The target is UPF0102 protein EYO39_02265 from a Nitrospirales bacterium.

Target sequence: MSSMTFGKESGQASATYLQKRGYRILHRNYRIARGEIDLIADHQGALLFIEVKARRSARFGSPAQAAHFRKQEKLIHVARHYLHRYRRGDRQYRFDVILLTQQSSGEAQIELIQNAFEL

Starting nanobody, numbered sequentially along the chain: QVQLQESGGGLVQPGGSLRLSCSASGSTFSKYIMGWYRQALGKQRELVANISKRGKANYIDSVKGRFTISRDNAKNMVYLQMNSLKPEDTAVYFCNARKYDLGSPDDYEDYWGQGTQVTVSS

Here is the predicted structure of the unmutated complex.
Amino acid sequence: MSSMTFGKESGQASATYLQKRGYRILHRNYRIARGEIDLIADHQGALLFIEVKARRSARFGSPAQAAHFRKQEKLIHVARHYLHRYRRGDRQYRFDVILLTQQSSGEAQIELIQNAFEL
Amino acid sequence: QVQLQESGGGLVQPGGSLRLSCSASGSTFSKYIMGWYRQALGKQRELVANISKRGKANYIDSVKGRFTISRDNAKNMVYLQMNSLKPEDTAVYFCNARKYDLGSPDDYEDYWGQGTQVTVSS
């Protein structure tokens, strides 16, 4: 399965997972010139900026620390842009991760990791 | 590498309490989101509670108000205080340490303990 196909299916599965649990999806793939957020959602008055990560198996980390730092900065930048553009700067917000793990059955295990990043 | 060891499981009557502990060696807890998961016989492992690096706790609905997760980064300890225990809380409880890496090809670190049995039975 190509990474593009798996990533697109993972975004759809993540949105469905959240909606079944009472989350309201506000935006998918919110982009500005220098970055993107995979999902923006509302739940119980909190605004959620969500990165969706999919994996096929457990693996160790890599030496790509510089790339990691810059991606986090881009995520924060896009979130701040969103808060300003939609006049939501005084709402509670957080940064979550949805982790999808492809199972041998072909179905994905989906897990919401709240507060995966904190300012 | 992080190595995790759980303790504090056992047999308890409904309405009773237990306190689970998780200790780490090999690295500091301060870098990780810490969590407690449980797996009942014949079921998939499920989240019970987790706690962010800065101490923000999250719980599944079935344990809210009864369970409290806490962390002591100085001692590399994570705890789960379980009150008002019910038979449906019976499971093996696992400690988890997770670090999410946005720029890594492998995306995250994920470590598990061996588990401790909690049995709630009259």

All structures and binding effects here are inferred by computation rather than observed.

For the K56R/N58R variant, binding to the target probably deteriorates. In the starting binder's CDR2, K56 rests against target N115 and N58 hydrogen-bonds to target Q114. With both arginines in place, no reliable pose emerges, so the starting sequence remains the working design.

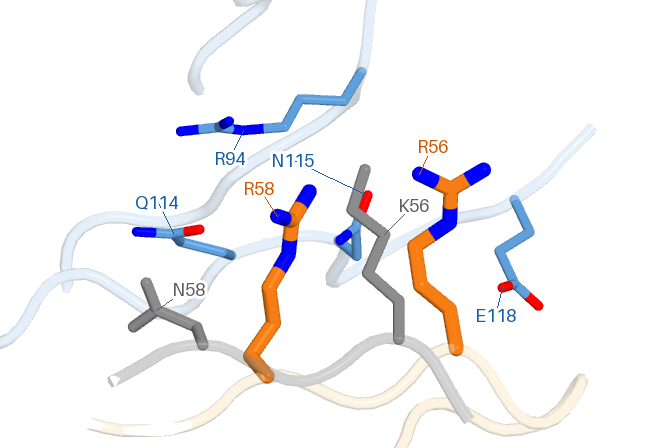
K56R/N58R near target Q114 and N115, with old side chains in gray, new ones in orange and target residues in blue. Here and below, any dashes link polar atoms that lie close in one sampled model; the text goes by what most predictions agree on, which may be fewer bonds.

In the R54H/Y108E variant, the predicted bond with the target is weaker than in the working design. Binder R54 hydrogen-bonds to target E118 and the L119 backbone, while Y108, in CDR3, lies against target R55 and L99. Glutamate might seem a natural partner for R55, but the pair yields no dependable pose.

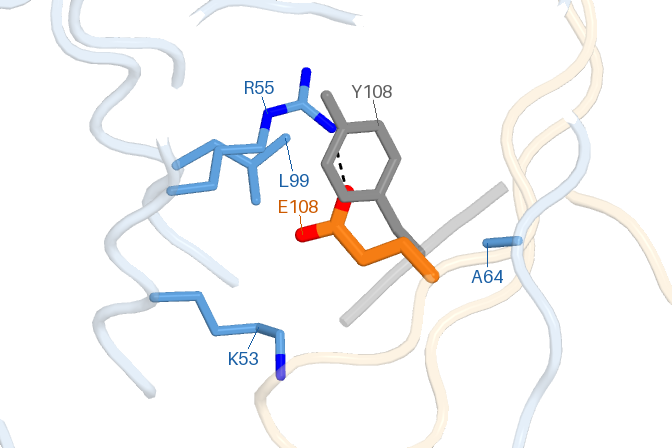
Y108E with target K53, R55 and L99.

Predicted binding after R54K/G103H/S104G is about unchanged. Lysine keeps the packing on target E118 and the bond to L119. In CDR3, where the old residues only graze the target, H103 hydrogen-bonds to the backbone of target H68, and G104's backbone bonds to target K53. The new bonds bring no net gain, and the variant is set aside.

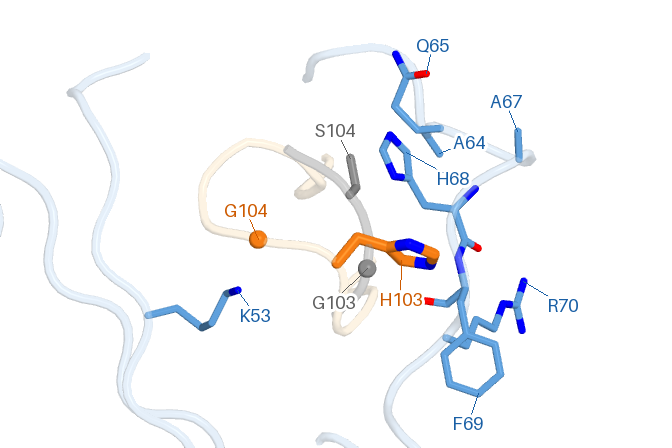
G103H/S104G with target K53, A64 and H68.

For Y100H/D106L, binding probably worsens. The binder's Y100 packs against target K53 and V97, whereas D106 only brushes target F60. The variant has no convincing pose. A smaller, more polar ring may suit the valine poorly, though the leucine could also contribute.

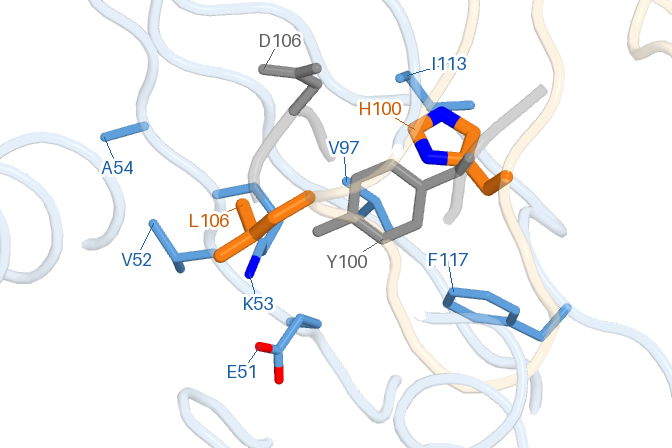
Y100H/D106L laid onto the earlier design's pose, with target K53, V97 and I113.

The S52G/N58I/D101R variant is expected to bind about as strongly as the working design. The binder's hydrogen bonds from these positions to target E118, Q114 and H68 disappear, and framework Y37 lets go of target E111. In exchange, I58 packs against target R94, Q114 and N115, and neighboring binder residues find new bonds. The trade looks even and is not kept.

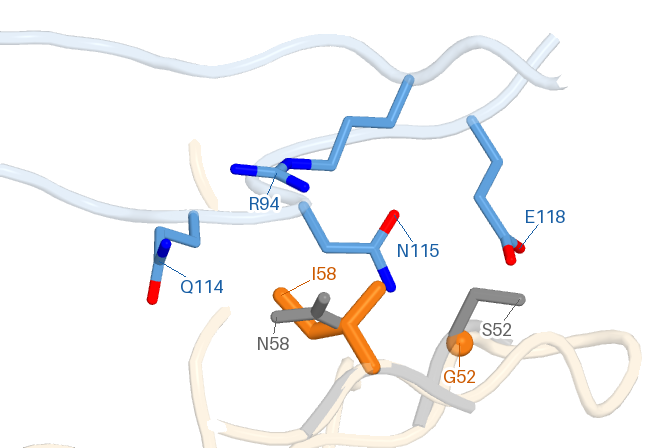
S52G/N58I near target R94, Q114 and E118, with the old binder laid onto the new pose.

After Y100E/L102H, predicted binding is reduced. Binder L102 sits among target E51, H68, K71, Q72 and F117, while Y100 covers target V97. Both become more polar, and no pose can be trusted. Placing a charge against valine is a plausible cost.

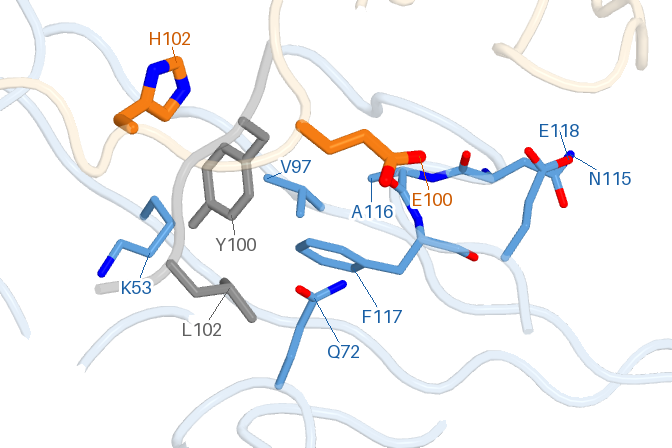
Y100E/L102H laid onto the earlier design's pose, with target K53, V97 and F117.

With R98V/D101N/Y108R, binding probably deteriorates. Valine cannot reproduce binder R98's salt bridge to target E111, and arginine at 108 would face the like-charged target R55. D101, which hydrogen-bonds to target H68, changes too. Without a reliable pose, these possible costs cannot be separated.

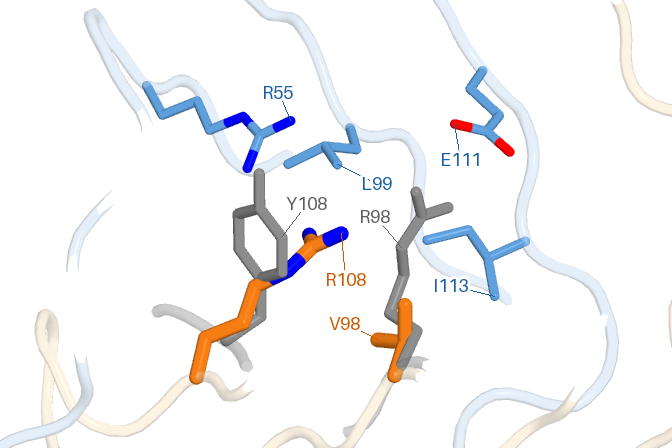
R98V/Y108R laid onto the earlier design's pose, with target R55 and E111.

In I33T/Y100F, the modelled bond is about as strong as in the working design. The CDR1 threonine loses isoleucine's contact with target A116. As the pose shifts, F100 retains target K53 and V97 and adds I113 and A116. The tyrosine hydroxyl seems dispensable, but the pair is not carried forward.

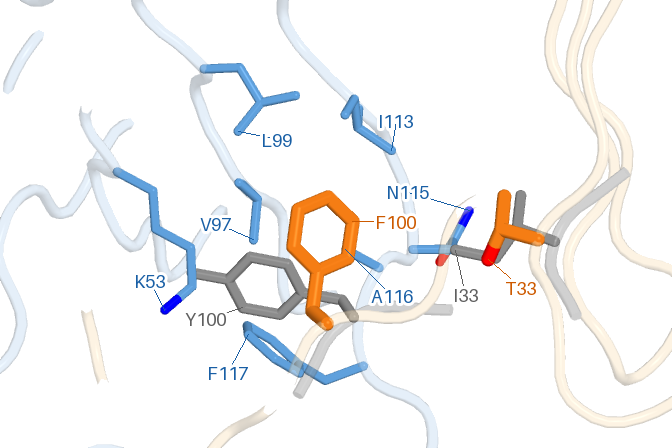
I33T/Y100F with target V97, I113 and A116.

Predicted binding after K56R/G103S is essentially unchanged. Binder R56 adds a hydrogen bond to target N115, while S103, like glycine, only skims target A64 and H68. Neither is kept. Since arginine is tolerated at 56 here, N58R becomes the likelier problem in the earlier pair.

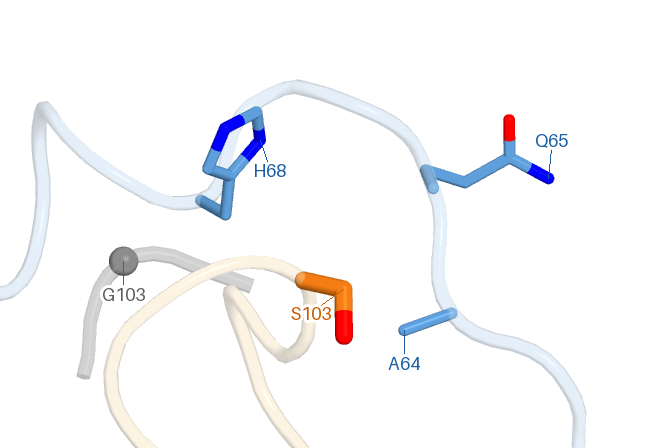
G103S near target A64 and H68, with the old binder laid onto the new pose.

For L102F/D107Y/Y108D, binding probably improves. The pose shifts, and binder F102 keeps target E51 and F117 while reaching the hydrophobic L75, V97 and A116. Position 107, previously without a steady contact, now lays a ring against target Q65 and H68. D108 trades tyrosine's packing on target L99 for salt bridges with K53 and R55, a good charge match for this basic strand. Any of the three may contribute, and together they make the new working design.

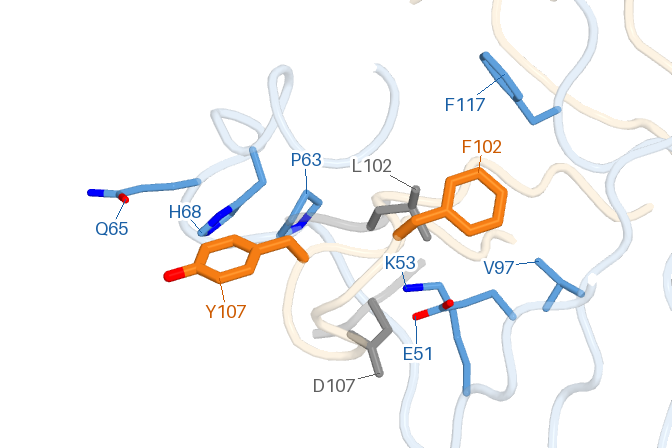
L102F/D107Y with target E51, Q65, H68, V97 and F117.

The N58Y/D110S variant is predicted to bind more weakly than this working design. Binder Y58 adds packing on target R94, but S110 loses aspartate's salt bridge to target R55 and its contact with F60. The pose also moves, separating binder Y37 from target E111. The losses apparently outweigh the new CDR2 contacts.

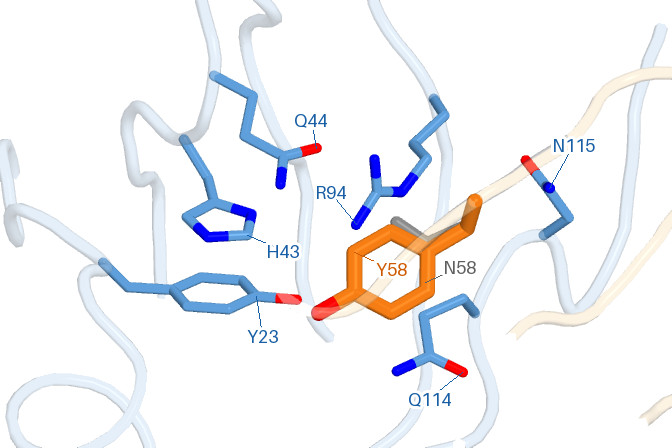
N58Y near target R94 and Q114, with the old binder laid onto the new pose.

After F102I/Y111Q, computed binding is reduced. Isoleucine still touches target L75 and F117 but no longer reaches E51, V97 or A116, and binder 111 loses its faint contact with target S62 and P63. The shifted pose also drops backbone bonds to target E118 and K53. Hydrophobic character alone does not seem to preserve the fit at 102.

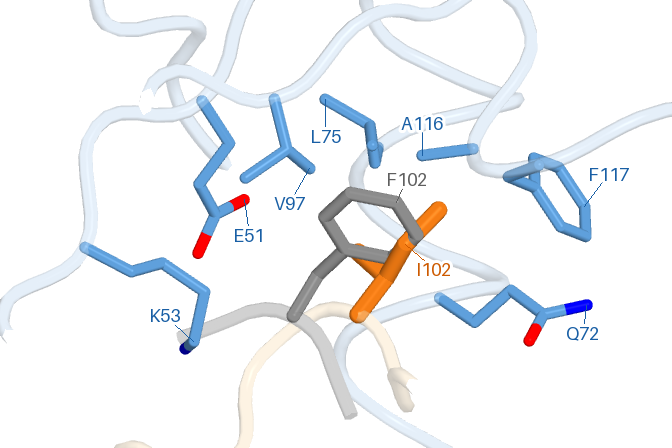
F102I with target E51, L75, V97 and F117.

For Y100D/Y111L, binding probably deteriorates sharply, and no credible pose remains. Binder Y100 packs on target K53, V97 and I113, while Y111 is peripheral. Aspartate could in principle pair with the lysine, but stranding a charge beside two hydrophobic residues likely costs more.

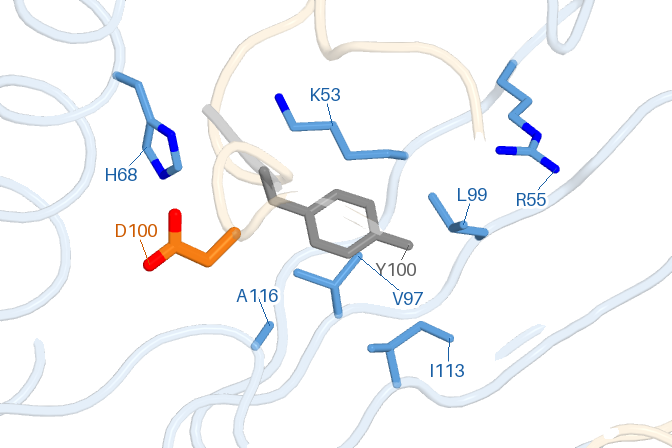
Y100D with target K53, V97 and I113.

In D110F/Y111H, the predicted bond is weaker than in the working design. Binder F110 packs on target F60 and L99 but gives up the R55 salt bridge, and H111 hardly meets the target. Elsewhere, binder F102 loses target A116 and Y107 loses H68, so the larger ring may unsettle the rest of CDR3.

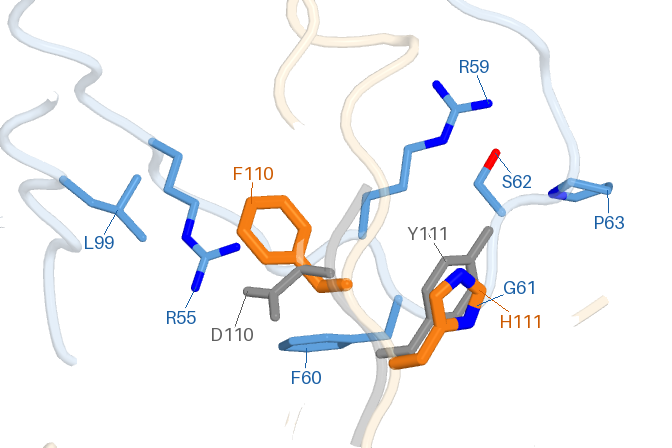
D110F/Y111H with target R55, F60, S62 and L99.

Modelled binding after Y100M/E109I is reduced. Methionine keeps target V97 and I113 and adds A116 but leaves K53, while binder 109 has no steady contact before or after. The pose shifts, bringing binder R98 close to the like-charged target R55. A flexible chain may be a poor stand-in for a flat ring at 100.

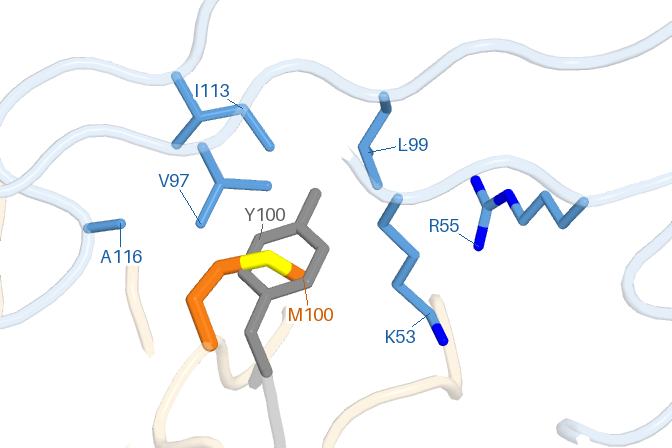
Y100M with target K53, V97, I113 and A116.

With G103N/Y107P/D108Y, binding probably falls steeply. In the working design, G103's backbone bonds to target K71, Y107 covers target Q65 and H68, and D108 pairs with target K53 and R55. The variant has no reliable pose. It removes a ring and a charge, and replacing glycine while adding proline may also restrict the loop's shape.

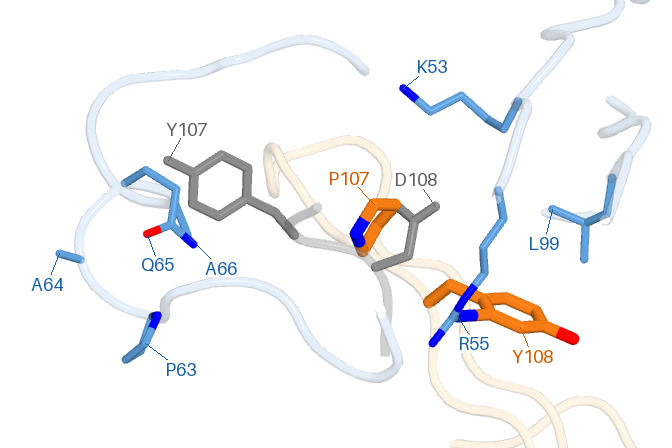
Y107P/D108Y with target K53, R55 and Q65.

The Y100F/F102Q variant is predicted to bind more strongly than the working design. In a shifted pose, binder F100 adds target A116 and F117 to K53, V97 and I113. Q102 keeps F117 and moves against target Q72, leaving V97 and A116. One reading is that the ring at 100 now covers the hydrophobic patch, freeing 102 for a polar neighbor. Both substitutions join the working design.

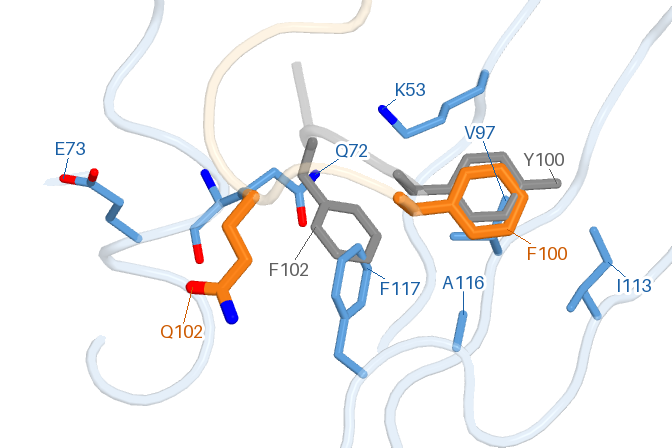
Y100F/F102Q with target Q72, V97, I113 and F117.

After D101Y/D110Q, predicted binding is improved. Binder 101, by now barely in contact, gains packing on target F69 and a backbone bond to target K53. Q110 gives up the R55 salt bridge and rests on target F60, so that bridge appears dispensable here. The backbones of binder G103, P105 and D108 also gain bonds to target E51, R55 and G61, respectively, suggesting a better-seated loop. Both substitutions are kept.

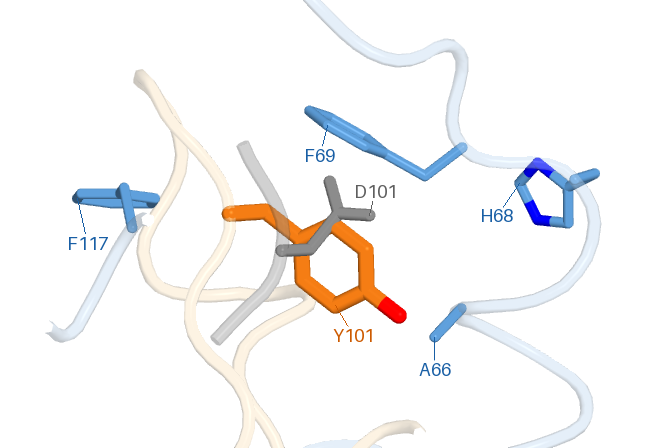
D101Y with target H68, F69 and F117.

The best design overall carries Y100F/D101Y/L102Q/D107Y/Y108D/D110Q, all in CDR3. It has a confidently modelled interface and is predicted to bind far better than the start.

Final sequence: QVQLQESGGGLVQPGGSLRLSCSASGSTFSKYIMGWYRQALGKQRELVANISKRGKANYIDSVKGRFTISRDNAKNMVYLQMNSLKPEDTAVYFCNARKFYQGSPDYDEQYWGQGTQVTVSS

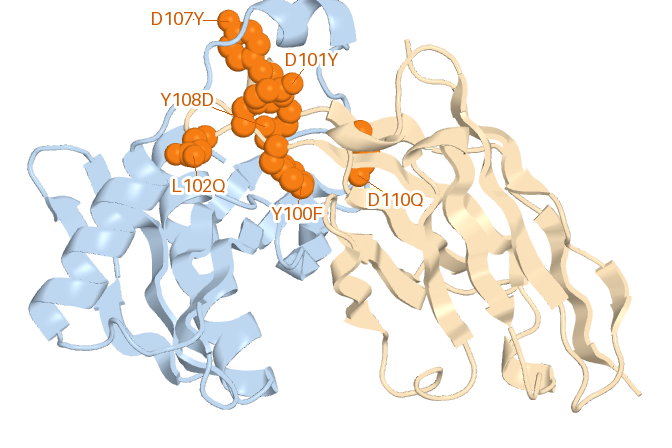
The final complex, with the target in pale blue, the binder in pale orange and the changed side chains as orange spheres.

For this target, the predictions favor a phenylalanine or tyrosine at binder 100, against target K53, V97 and I113. With phenylalanine there, glutamine suits 102, where it hydrogen-bonds to the backbone of target Q72 and L75. They also favor tyrosines at 101 and 107 against target F69, aspartate at 108 beside target K53, and glutamine at 110 against target F60. These substitutions arrived in groups, so their individual worth is uncertain.

The rest of the modelled interface comes from the starting binder: hydrophobic I33 on target I113 and A116, Y37 and positively charged R98 at target E111, and polar CDR2 residues along target Q114, N115 and E118. Variants with an acid, histidine or methionine at 100, arginine at 58 or 108, isoleucine at 102, proline at 107, or serine or phenylalanine at 110 all fare worse in prediction. Each comes with other substitutions, but these are the choices to avoid first.